# Mutating a nanobody against the YcgL domain protein CJA_2437

Target, the bacterial YcgL domain-containing protein CJA_2437: MKIIAEIYRSPKEEGMYLYVKKEEGLGRVPEELLTLFGKPQQAMVLLLTPEKKLANADIGKVIESLNDKGYYLQLPPRDLVDAEAKRIRTLNSKLSGH

Starting nanobody: QVQLVESGGGLVQAGGSLRLSCAASGFTISTASMYWYRQAPGKEREWVAAISSSSGPTRYADSVKGRFTISRDNAKNTVYLQMNSLKPEDTAVYYCNVMLLERRFNFQGYWGQGTQVTVSA

Backbone model:
Amino acid sequence: MKIIAEIYRSPKEEGMYLYVKKEEGLGRVPEELLTLFGKPQQAMVLLLTPEKKLANADIGKVIESLNDKGYYLQLPPRDLVDAEAKRIRTLNSKLSGH
Amino acid sequence: QVQLVESGGGLVQAGGSLRLSCAASGFTISTASMYWYRQAPGKEREWVAAISSSSGPTRYADSVKGRFTISRDNAKNTVYLQMNSLKPEDTAVYYCNVMLLERRFNFQGYWGQGTQVTVSA
Repeated sequence: MKIIAEIYRSPKEEGMYLYVKKEEGLGRVPEELLTLFGKPQQAMVLLLTPEKKLANADIGKVIESLNDKGYYLQLPPRDLVDAEAKRIRTLNSKLSGH
Repeated sequence: QVQLVESGGGLVQAGGSLRLSCAASGFTISTASMYWYRQAPGKEREWVAAISSSSGPTRYADSVKGRFTISRDNAKNTVYLQMNSLKPEDTAVYYCNVMLLERRFNFQGYWGQGTQVTVSA
């Protein structure tokens, strides 16, 4: 039970990554997802096994999704997303001149 | 409701050809990515081909490249799989699949009932 995963970084969503099986590439990824994700930027290739530890993902869920759907979408870490949202709200408040 | 109905399967000699059809209802195929999968007895379901909803490419599993062609007819809301140079290892139930966007980054898959393709030596 070994999967060679190709991992792409999103140019539109900081901290978002797309995993696919290297042998299938982007073939099973919905085009609508790629529109939201942006042009995939290759980040790395990993060998995935059930014993692998990932910083921001459950290896069991990743393997299941790769087998079932042909991709796994890793969302940005909660802390990063929360910090970016707060920064954007603060910036918007300044720009409105209130 | 979303429905996918496959047809065109059957028995064919090795080296022969078949064209499968997937008639879709409940959504417009021009707005969705569509897929063919197959499942041989005792094996996991495997991806065969994909056709994009837009100007994006068609894509194929390595095992069928050069032999199979996915296409669509938007006016009939139907997707096709042309299978040429068929081999006994192509014997499987062939399924049509669509992944529809429900929320940002959240897709729901829908499947047809499948059509049997049997390739005799």

Residues are numbered sequentially along each chain, not by an antibody scheme. All structures and binding effects described here are predicted by computation, not measured.

The site centres on a target loop, G27 to P30, and the helix that follows it, carrying E31, E32, L33 and L36. The nanobody's Y35, Y37 and W47 gather around target R28, while its S33, S52 and S53 face the two glutamates. In CDR3, M99 and F107 lie against target P30, F105 meets target M16, L36 and L73, and R104 forms a salt bridge with target E13.

Each mutant is built from and compared with the working design, the best so far, which is initially the starting nanobody. All mutations are in the nanobody.

## 1. S33Y, Y35W, A50T

Together, S33Y, Y35W and A50T are predicted to be very harmful. In the working design, CDR1's S33 rests on target P30 and hydrogen-bonds to target E32 and the E31 backbone. Y35 lies against target R28, and CDR2's A50 grazes target G27. The mutant has no reliable binding mode. All three replacements are larger, so crowding is plausible, but none can be singled out.

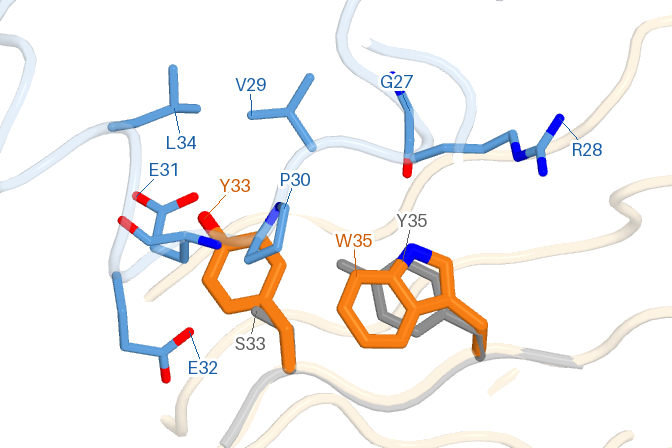
S33Y and Y35W laid onto the earlier pose near target R28, P30 and E32, with old side chains gray, new ones orange and target residues blue. Only one of the repeated predictions is pictured each time, with dashes for its possible hydrogen bonds; the text counts only contacts that most of the models share.

## 2. F107V

F107V, in CDR3, is predicted to be harmful. The phenylalanine ring spans target P30, E32 and L33, whereas valine reaches only L33. The nanobody's M99 picks up target K69 and its L101 picks up target E32 and L36, but S33 loses its hydrogen bond to E32 and R59 leaves target L26. The scattered gains apparently do not replace a broad ring at the start of the helix.

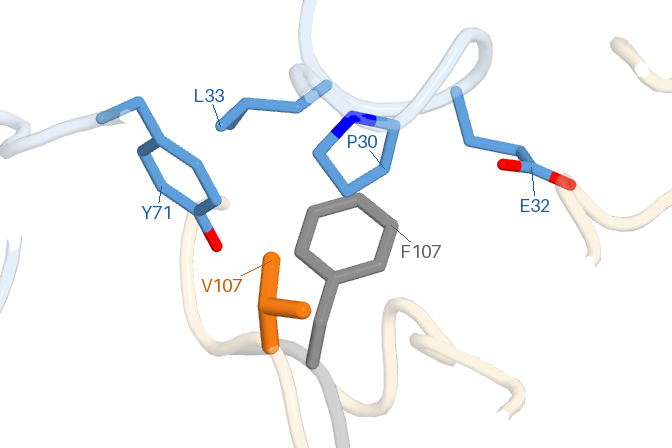
F107V beside target P30, E32, L33 and Y71.

## 3. S33T, S52F, F107N

The combination of S33T, S52F and F107N is predicted to be severely harmful, and the model cannot place the nanobody with confidence. Threonine keeps the hydroxyl of S33. Phenylalanine adds bulk where CDR2's S52 touches target E31, and asparagine puts a small polar group where F107 covers target P30 and L33. The latter two are the more drastic changes, although this mutant does not separate them.

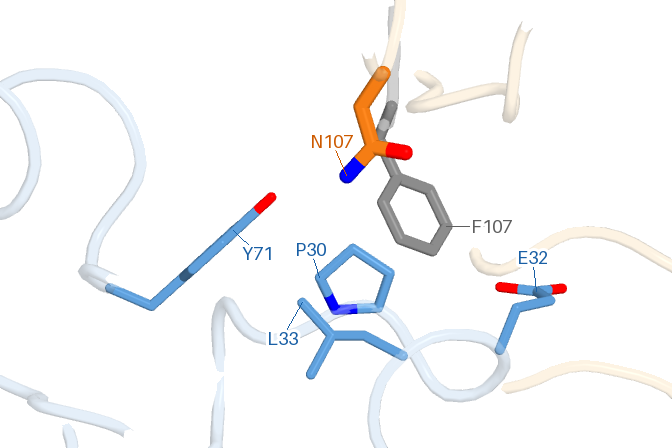
F107N laid onto the earlier pose, with target P30, E32, L33 and Y71.

## 4. T31N, S33R, S54Y

T31N, S33R and S54Y are jointly predicted to be harmful. The nanobody's T31 and S54 only brush target E32 and E31, respectively, and their replacements make no lasting contact. R33 hydrogen-bonds to the target's V29 backbone and lies against E31, giving up the serine's contacts with P30 and E32.

Nearby, the nanobody's Y35 gains a hydrogen bond to the V29 backbone and S53 bonds to E31, while S52 loses touch with E31. Arginine might seem suited to an acidic surface, but here it forms no salt bridge and may be too long for the position.

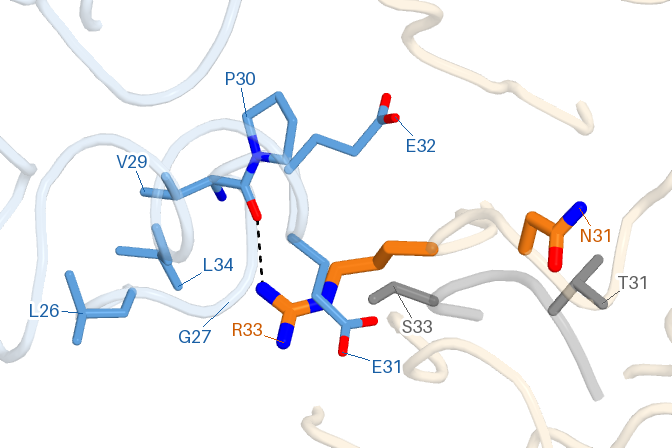
S33R and T31N near target V29, P30, E31 and E32.

## 5. S52Y

On its own, S52Y is predicted to be harmful. Serine touches only target E31, while tyrosine also lies against G27 and hydrogen-bonds to the backbone of L26 and G27. The nanobody's S53 gains hydrogen bonds to E31 as well. However, S33 loses its bond to target E32 and R59 loses contact with L26. A large side chain here seems to make its own contacts at its neighbours' expense.

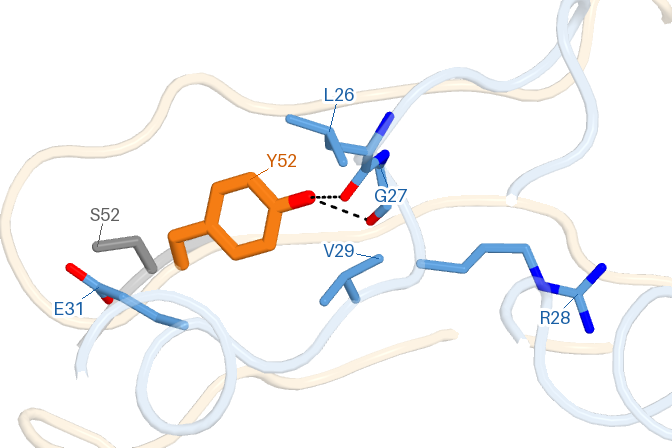
S52Y with target L26, G27 and E31.

## 6. S33Y, S54N, F105V

A large harmful effect is predicted for S33Y with S54N and F105V. No dependable complex emerges. S54 is peripheral, but the other mutations alter well-engaged positions: tyrosine replaces the small hydrogen-bonding S33, and valine is probably too short to span target M16, L36 and L73 as F105 does. Either could account for the result.

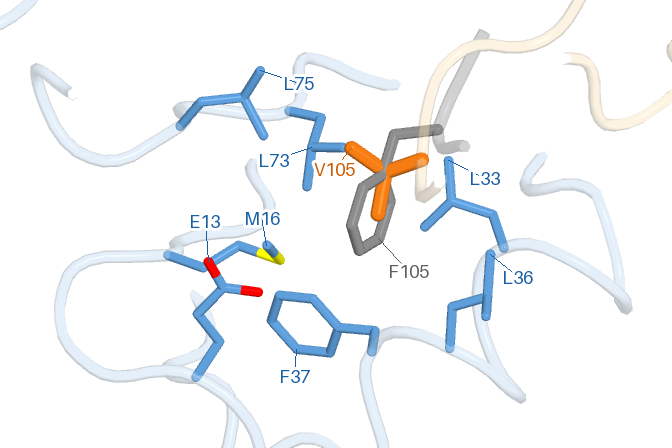
F105V facing target M16, L33, L36, F37 and L73.

## 7. T31Y, Y35D, S52V

The mutant carrying T31Y, Y35D and S52V is predicted to be very harmful to binding, and its position on the target is uncertain. Aspartate could in principle pair with target R28, but it lacks the flat ring that Y35 lays against that residue. Valine adds a branched group beside target E31, and tyrosine enlarges a position that only skims target E32. Their individual effects are unresolved.

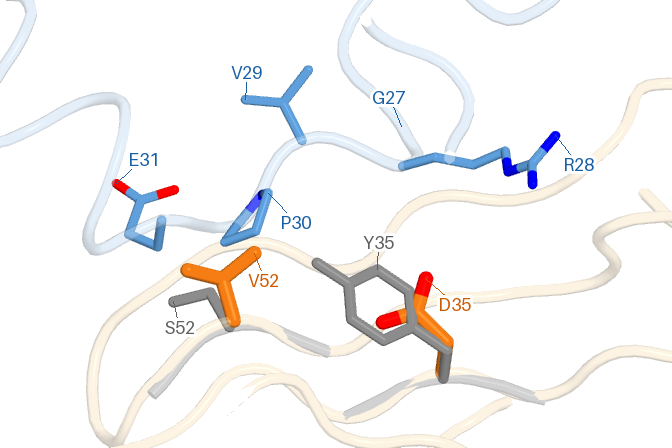
Y35D and S52V laid onto the earlier pose, along target G27 to E31.

## 8. F105D

F105D alone is predicted to be severely harmful. The phenylalanine's contacts with target M16, L36 and L73 give way to a model with no trustworthy binding mode. These target side chains are nonpolar and offer nothing to compensate a carboxylate for leaving water. The single mutation points to position 105 as a hydrophobic anchor.

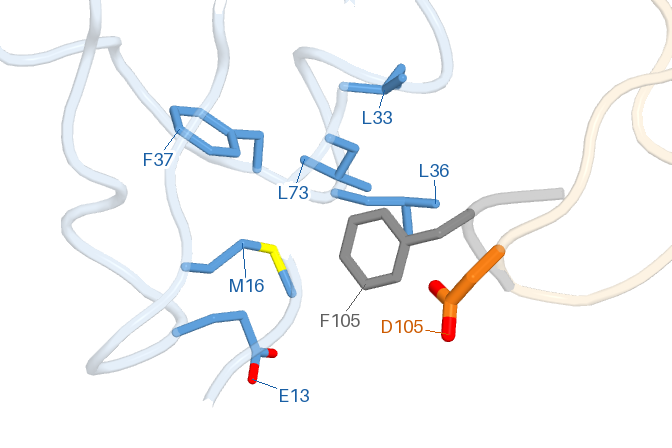
F105D laid onto the earlier pose, with target M16, L36, L73 and their neighbours.

## 9. S33E, L101K, F107L

S33E, L101K and F107L are predicted to be strongly harmful as a set. Again the nanobody finds no convincing placement. Glutamate at 33 would sit beside target E31 and E32, where repulsion is likely. Lysine adds charge at a CDR3 position that has no lasting contact, and leucine offers target P30 and L33 less surface than F107. Any of these may contribute.

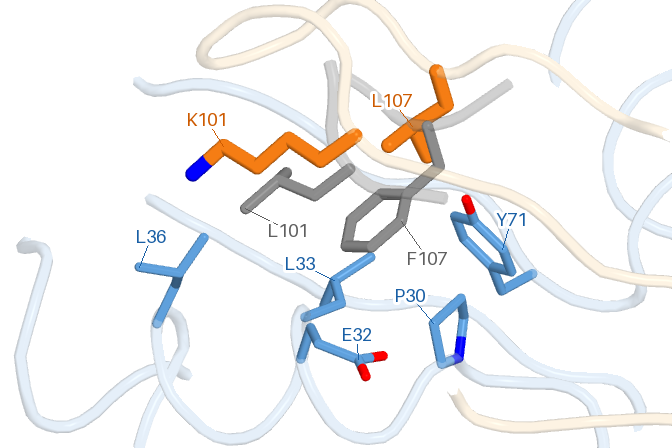
F107L and L101K laid onto the earlier pose, near target P30, E32, L33 and L36.

## 10. S33T, S52G, F105Y

S33T, S52G and F105Y together are predicted to be helpful. T33 keeps the serine's contacts with target P30, E31 and E32, and adds a hydrogen bond from its own backbone to E32. G52 has only a glancing contact with E31. Y105 retains target M16, L36 and L73 and extends to L75.

The mutations preserve a small hydroxyl residue at 33 and a ring at 105, and glycine may give CDR2 more room against the helix. The gain cannot be assigned to any one of them. All three are carried forward into the working design.

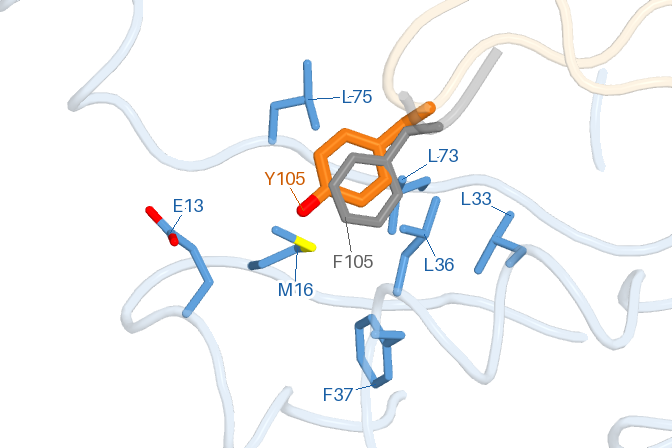
F105Y with target M16, L36, L73 and L75.

## 11. A32R

The CDR1 mutation A32R is predicted to be harmful. Alanine scarcely meets target E32, whereas arginine lies against it and forms a salt bridge. At the same time, the nanobody's T33 loses its hydrogen bonds to E32 and its contact with target P30. The arginine appears to compete for a glutamate that is already well engaged.

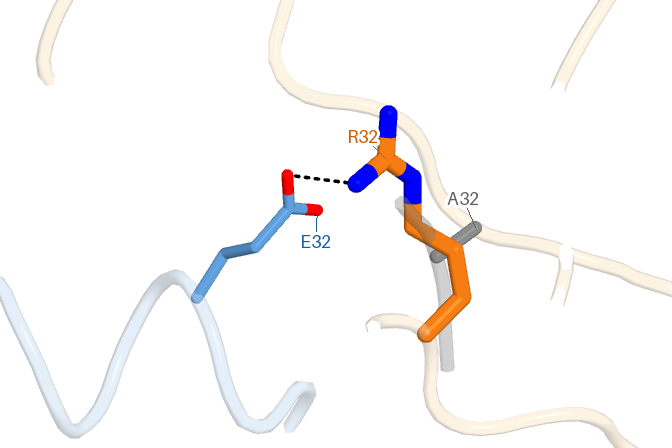
A32R beside target E32.

## 12. L101M

L101M, in CDR3, is predicted to be helpful. Leucine makes no persistent contact in the working design, while methionine settles against target L36, and the nanobody's R104 now touches L36 too. The flexible, unbranched side chain probably fits this nonpolar face of the helix more readily. M101 joins the working design.

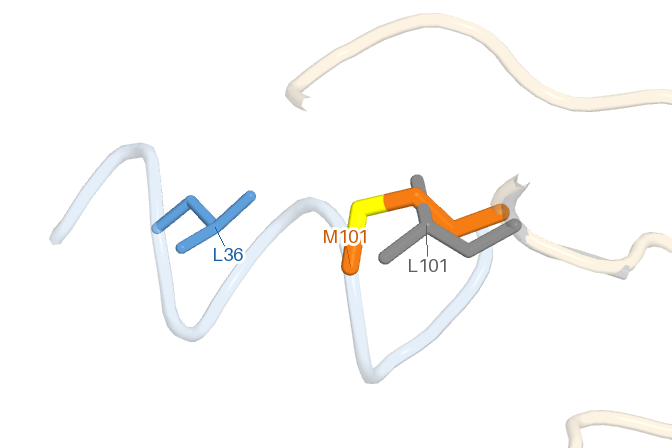
L101M beside target L36.

## 13. T33S, M101L, Y105F

Applying T33S, M101L and Y105F is predicted to be harmful. These reversions leave G52 as the only difference from the starting sequence. S33 makes the same contacts as T33, and L101 touches target L36 as M101 does, so neither contact depends strictly on the newer residue. F105 no longer reaches target L75, and the nanobody's R104 leaves L36. These modest packing losses may explain the decline, and S52G alone does not reproduce the accumulated gain.

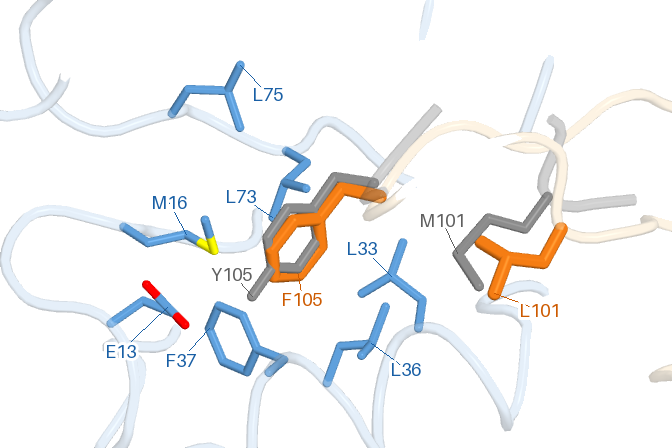
Y105F and M101L near target M16, L36, L73 and L75.

## 14. S30N, T31S, Q108E

S30N, T31S and Q108E are predicted to be harmless, with no clear benefit. Nanobody positions 30 and 108 make no lasting target contact before or after, and position 31 still just brushes target E32. Conservative polar changes appear tolerable at these outlying positions. The working design stays as it is.

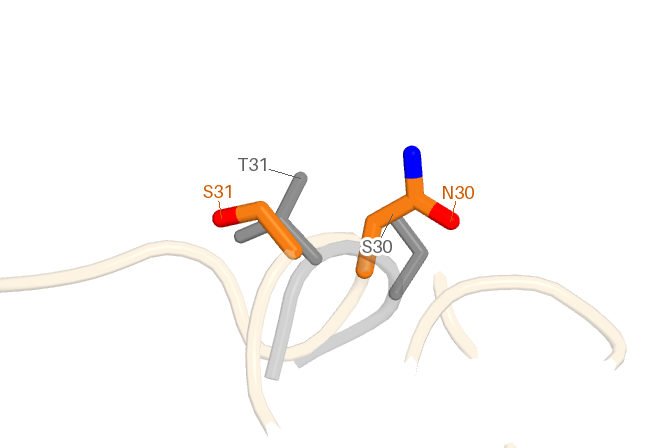
T31S and S30N, with no target residue close enough to draw.

## 15. R59L, R104S, Y105M

For R59L, R104S and Y105M, the predicted effect is very harmful. L59 touches target G27 as arginine does, while S104 loses the contact with target L36. M105 keeps target M16, L36 and L73 and adds L33 and F37, but gives up L75.

Touching more of the patch therefore does not guarantee a better design. A flexible chain may anchor less well than a ring, and removing two arginines may weaken attraction to the site's glutamates. The contacts alone do not explain so large a decline.

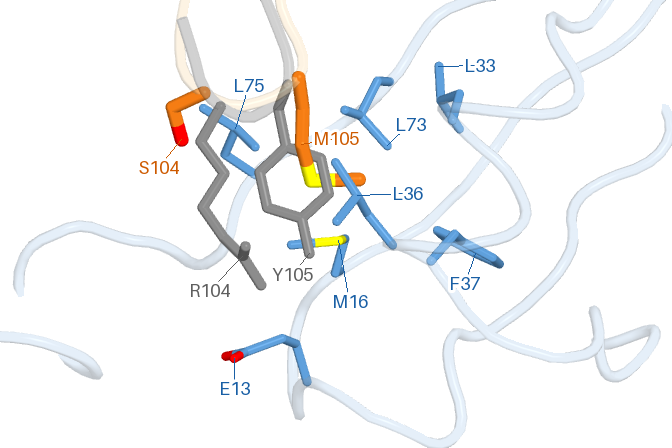
Y105M and R104S near target M16, L33, L36, F37, L73 and L75.

## 16. I29V

I29V is predicted to be harmless, leaving binding about the same. Neither side chain at this CDR1 position steadily contacts the target, so trimming a methyl group probably matters little. The mutation is not carried forward.

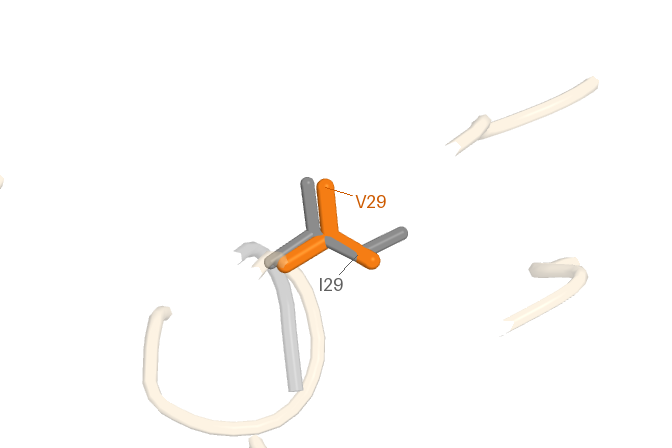
I29V, with no target residue near enough to be shown.

## 17. A32E, S53H, Y105R

Combined, A32E, S53H and Y105R are predicted to be severely harmful, and no reliable complex is obtained. A32E places a negative charge near target E32. S53H replaces a serine that hydrogen-bonds to both target E31 and E32. Y105R brings a charge to the nonpolar surface of target M16, L36, L73 and L75. Each is a plausible cause.

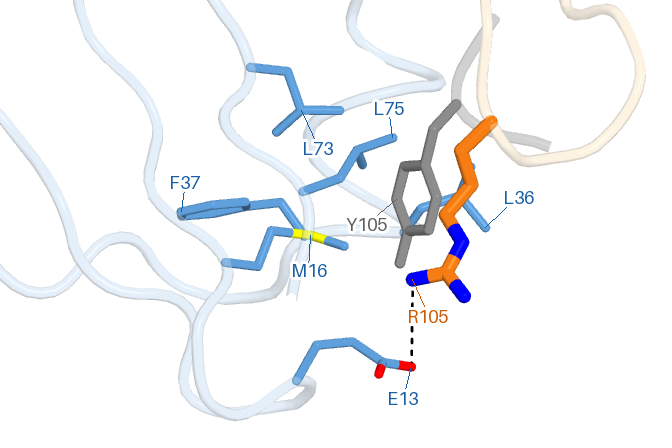
Y105R facing target M16, L36, L73 and L75.

## 18. T31I, Y105D, F107M

T31I with Y105D and F107M is predicted to be very harmful. I31 grazes target E32 much as threonine does. Of the tyrosine's partners, D105 keeps only target L75, and M107 holds target P30 but loses E32 and L33. The nanobody's M101 shifts from target L36 to E32, and W47 loses target E24. Removing both rings strips away much of CDR3's nonpolar packing, the likely cause and one consistent with mutants 2 and 8.

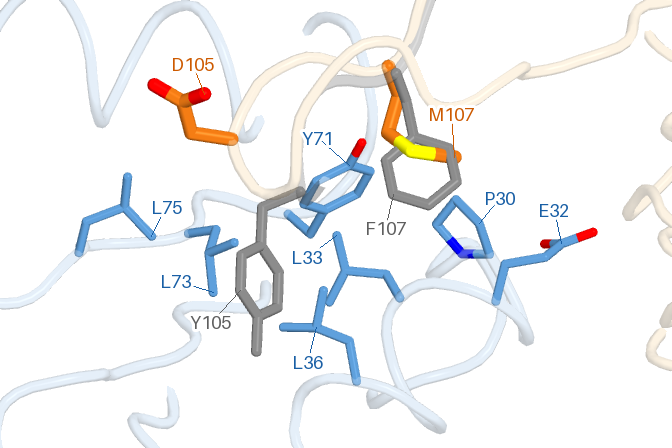
Y105D and F107M with target P30, L33, L36, L73 and L75.

## The final design

Mutant 12 is the best design overall: QVQLVESGGGLVQAGGSLRLSCAASGFTISTATMYWYRQAPGKEREWVAAIGSSSGPTRYADSVKGRFTISRDNAKNTVYLQMNSLKPEDTAVYYCNVMLMERRYNFQGYWGQGTQVTVSA

It carries S33T, S52G, L101M and F105Y. Its predicted binding is far better than that of the starting nanobody, although the modelled interface is only moderately confident. The starting salt bridge between its R104 and target E13 is absent, with R104 lying against target L36 instead.

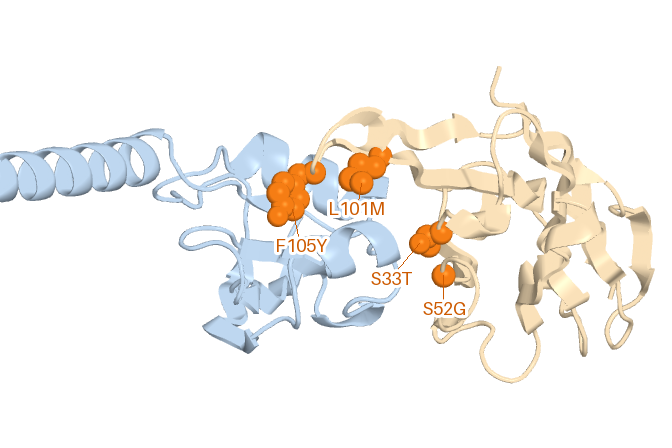
The final complex, with the target pale blue, the nanobody pale orange and side chains that differ from the start as orange spheres.

## What the target wants

The predictions favor aromatic rings at nanobody positions 105 and 107: tyrosine over target M16, L36, L73 and L75, and phenylalanine across target P30, E32 and L33. Methionine at 101 supports them on target L36. Aspartate at 105 and valine at 107 are each predicted to be harmful alone.

Against target E31 and E32, the predictions favor small hydrogen-bonding residues, threonine at 33 and serine at 53, with little or no side chain at 32 and 52. Around target R28, the final model retains the nanobody's Y35, Y37 and W47, although none is tested individually. Positions 29, 30, 31 and 108 appear to tolerate conservative changes.

The predictions argue against charge on the hydrophobic patch, bulk at 33 or 52, and new salt bridges or hydrogen bonds that displace those the nanobody already makes to target E32.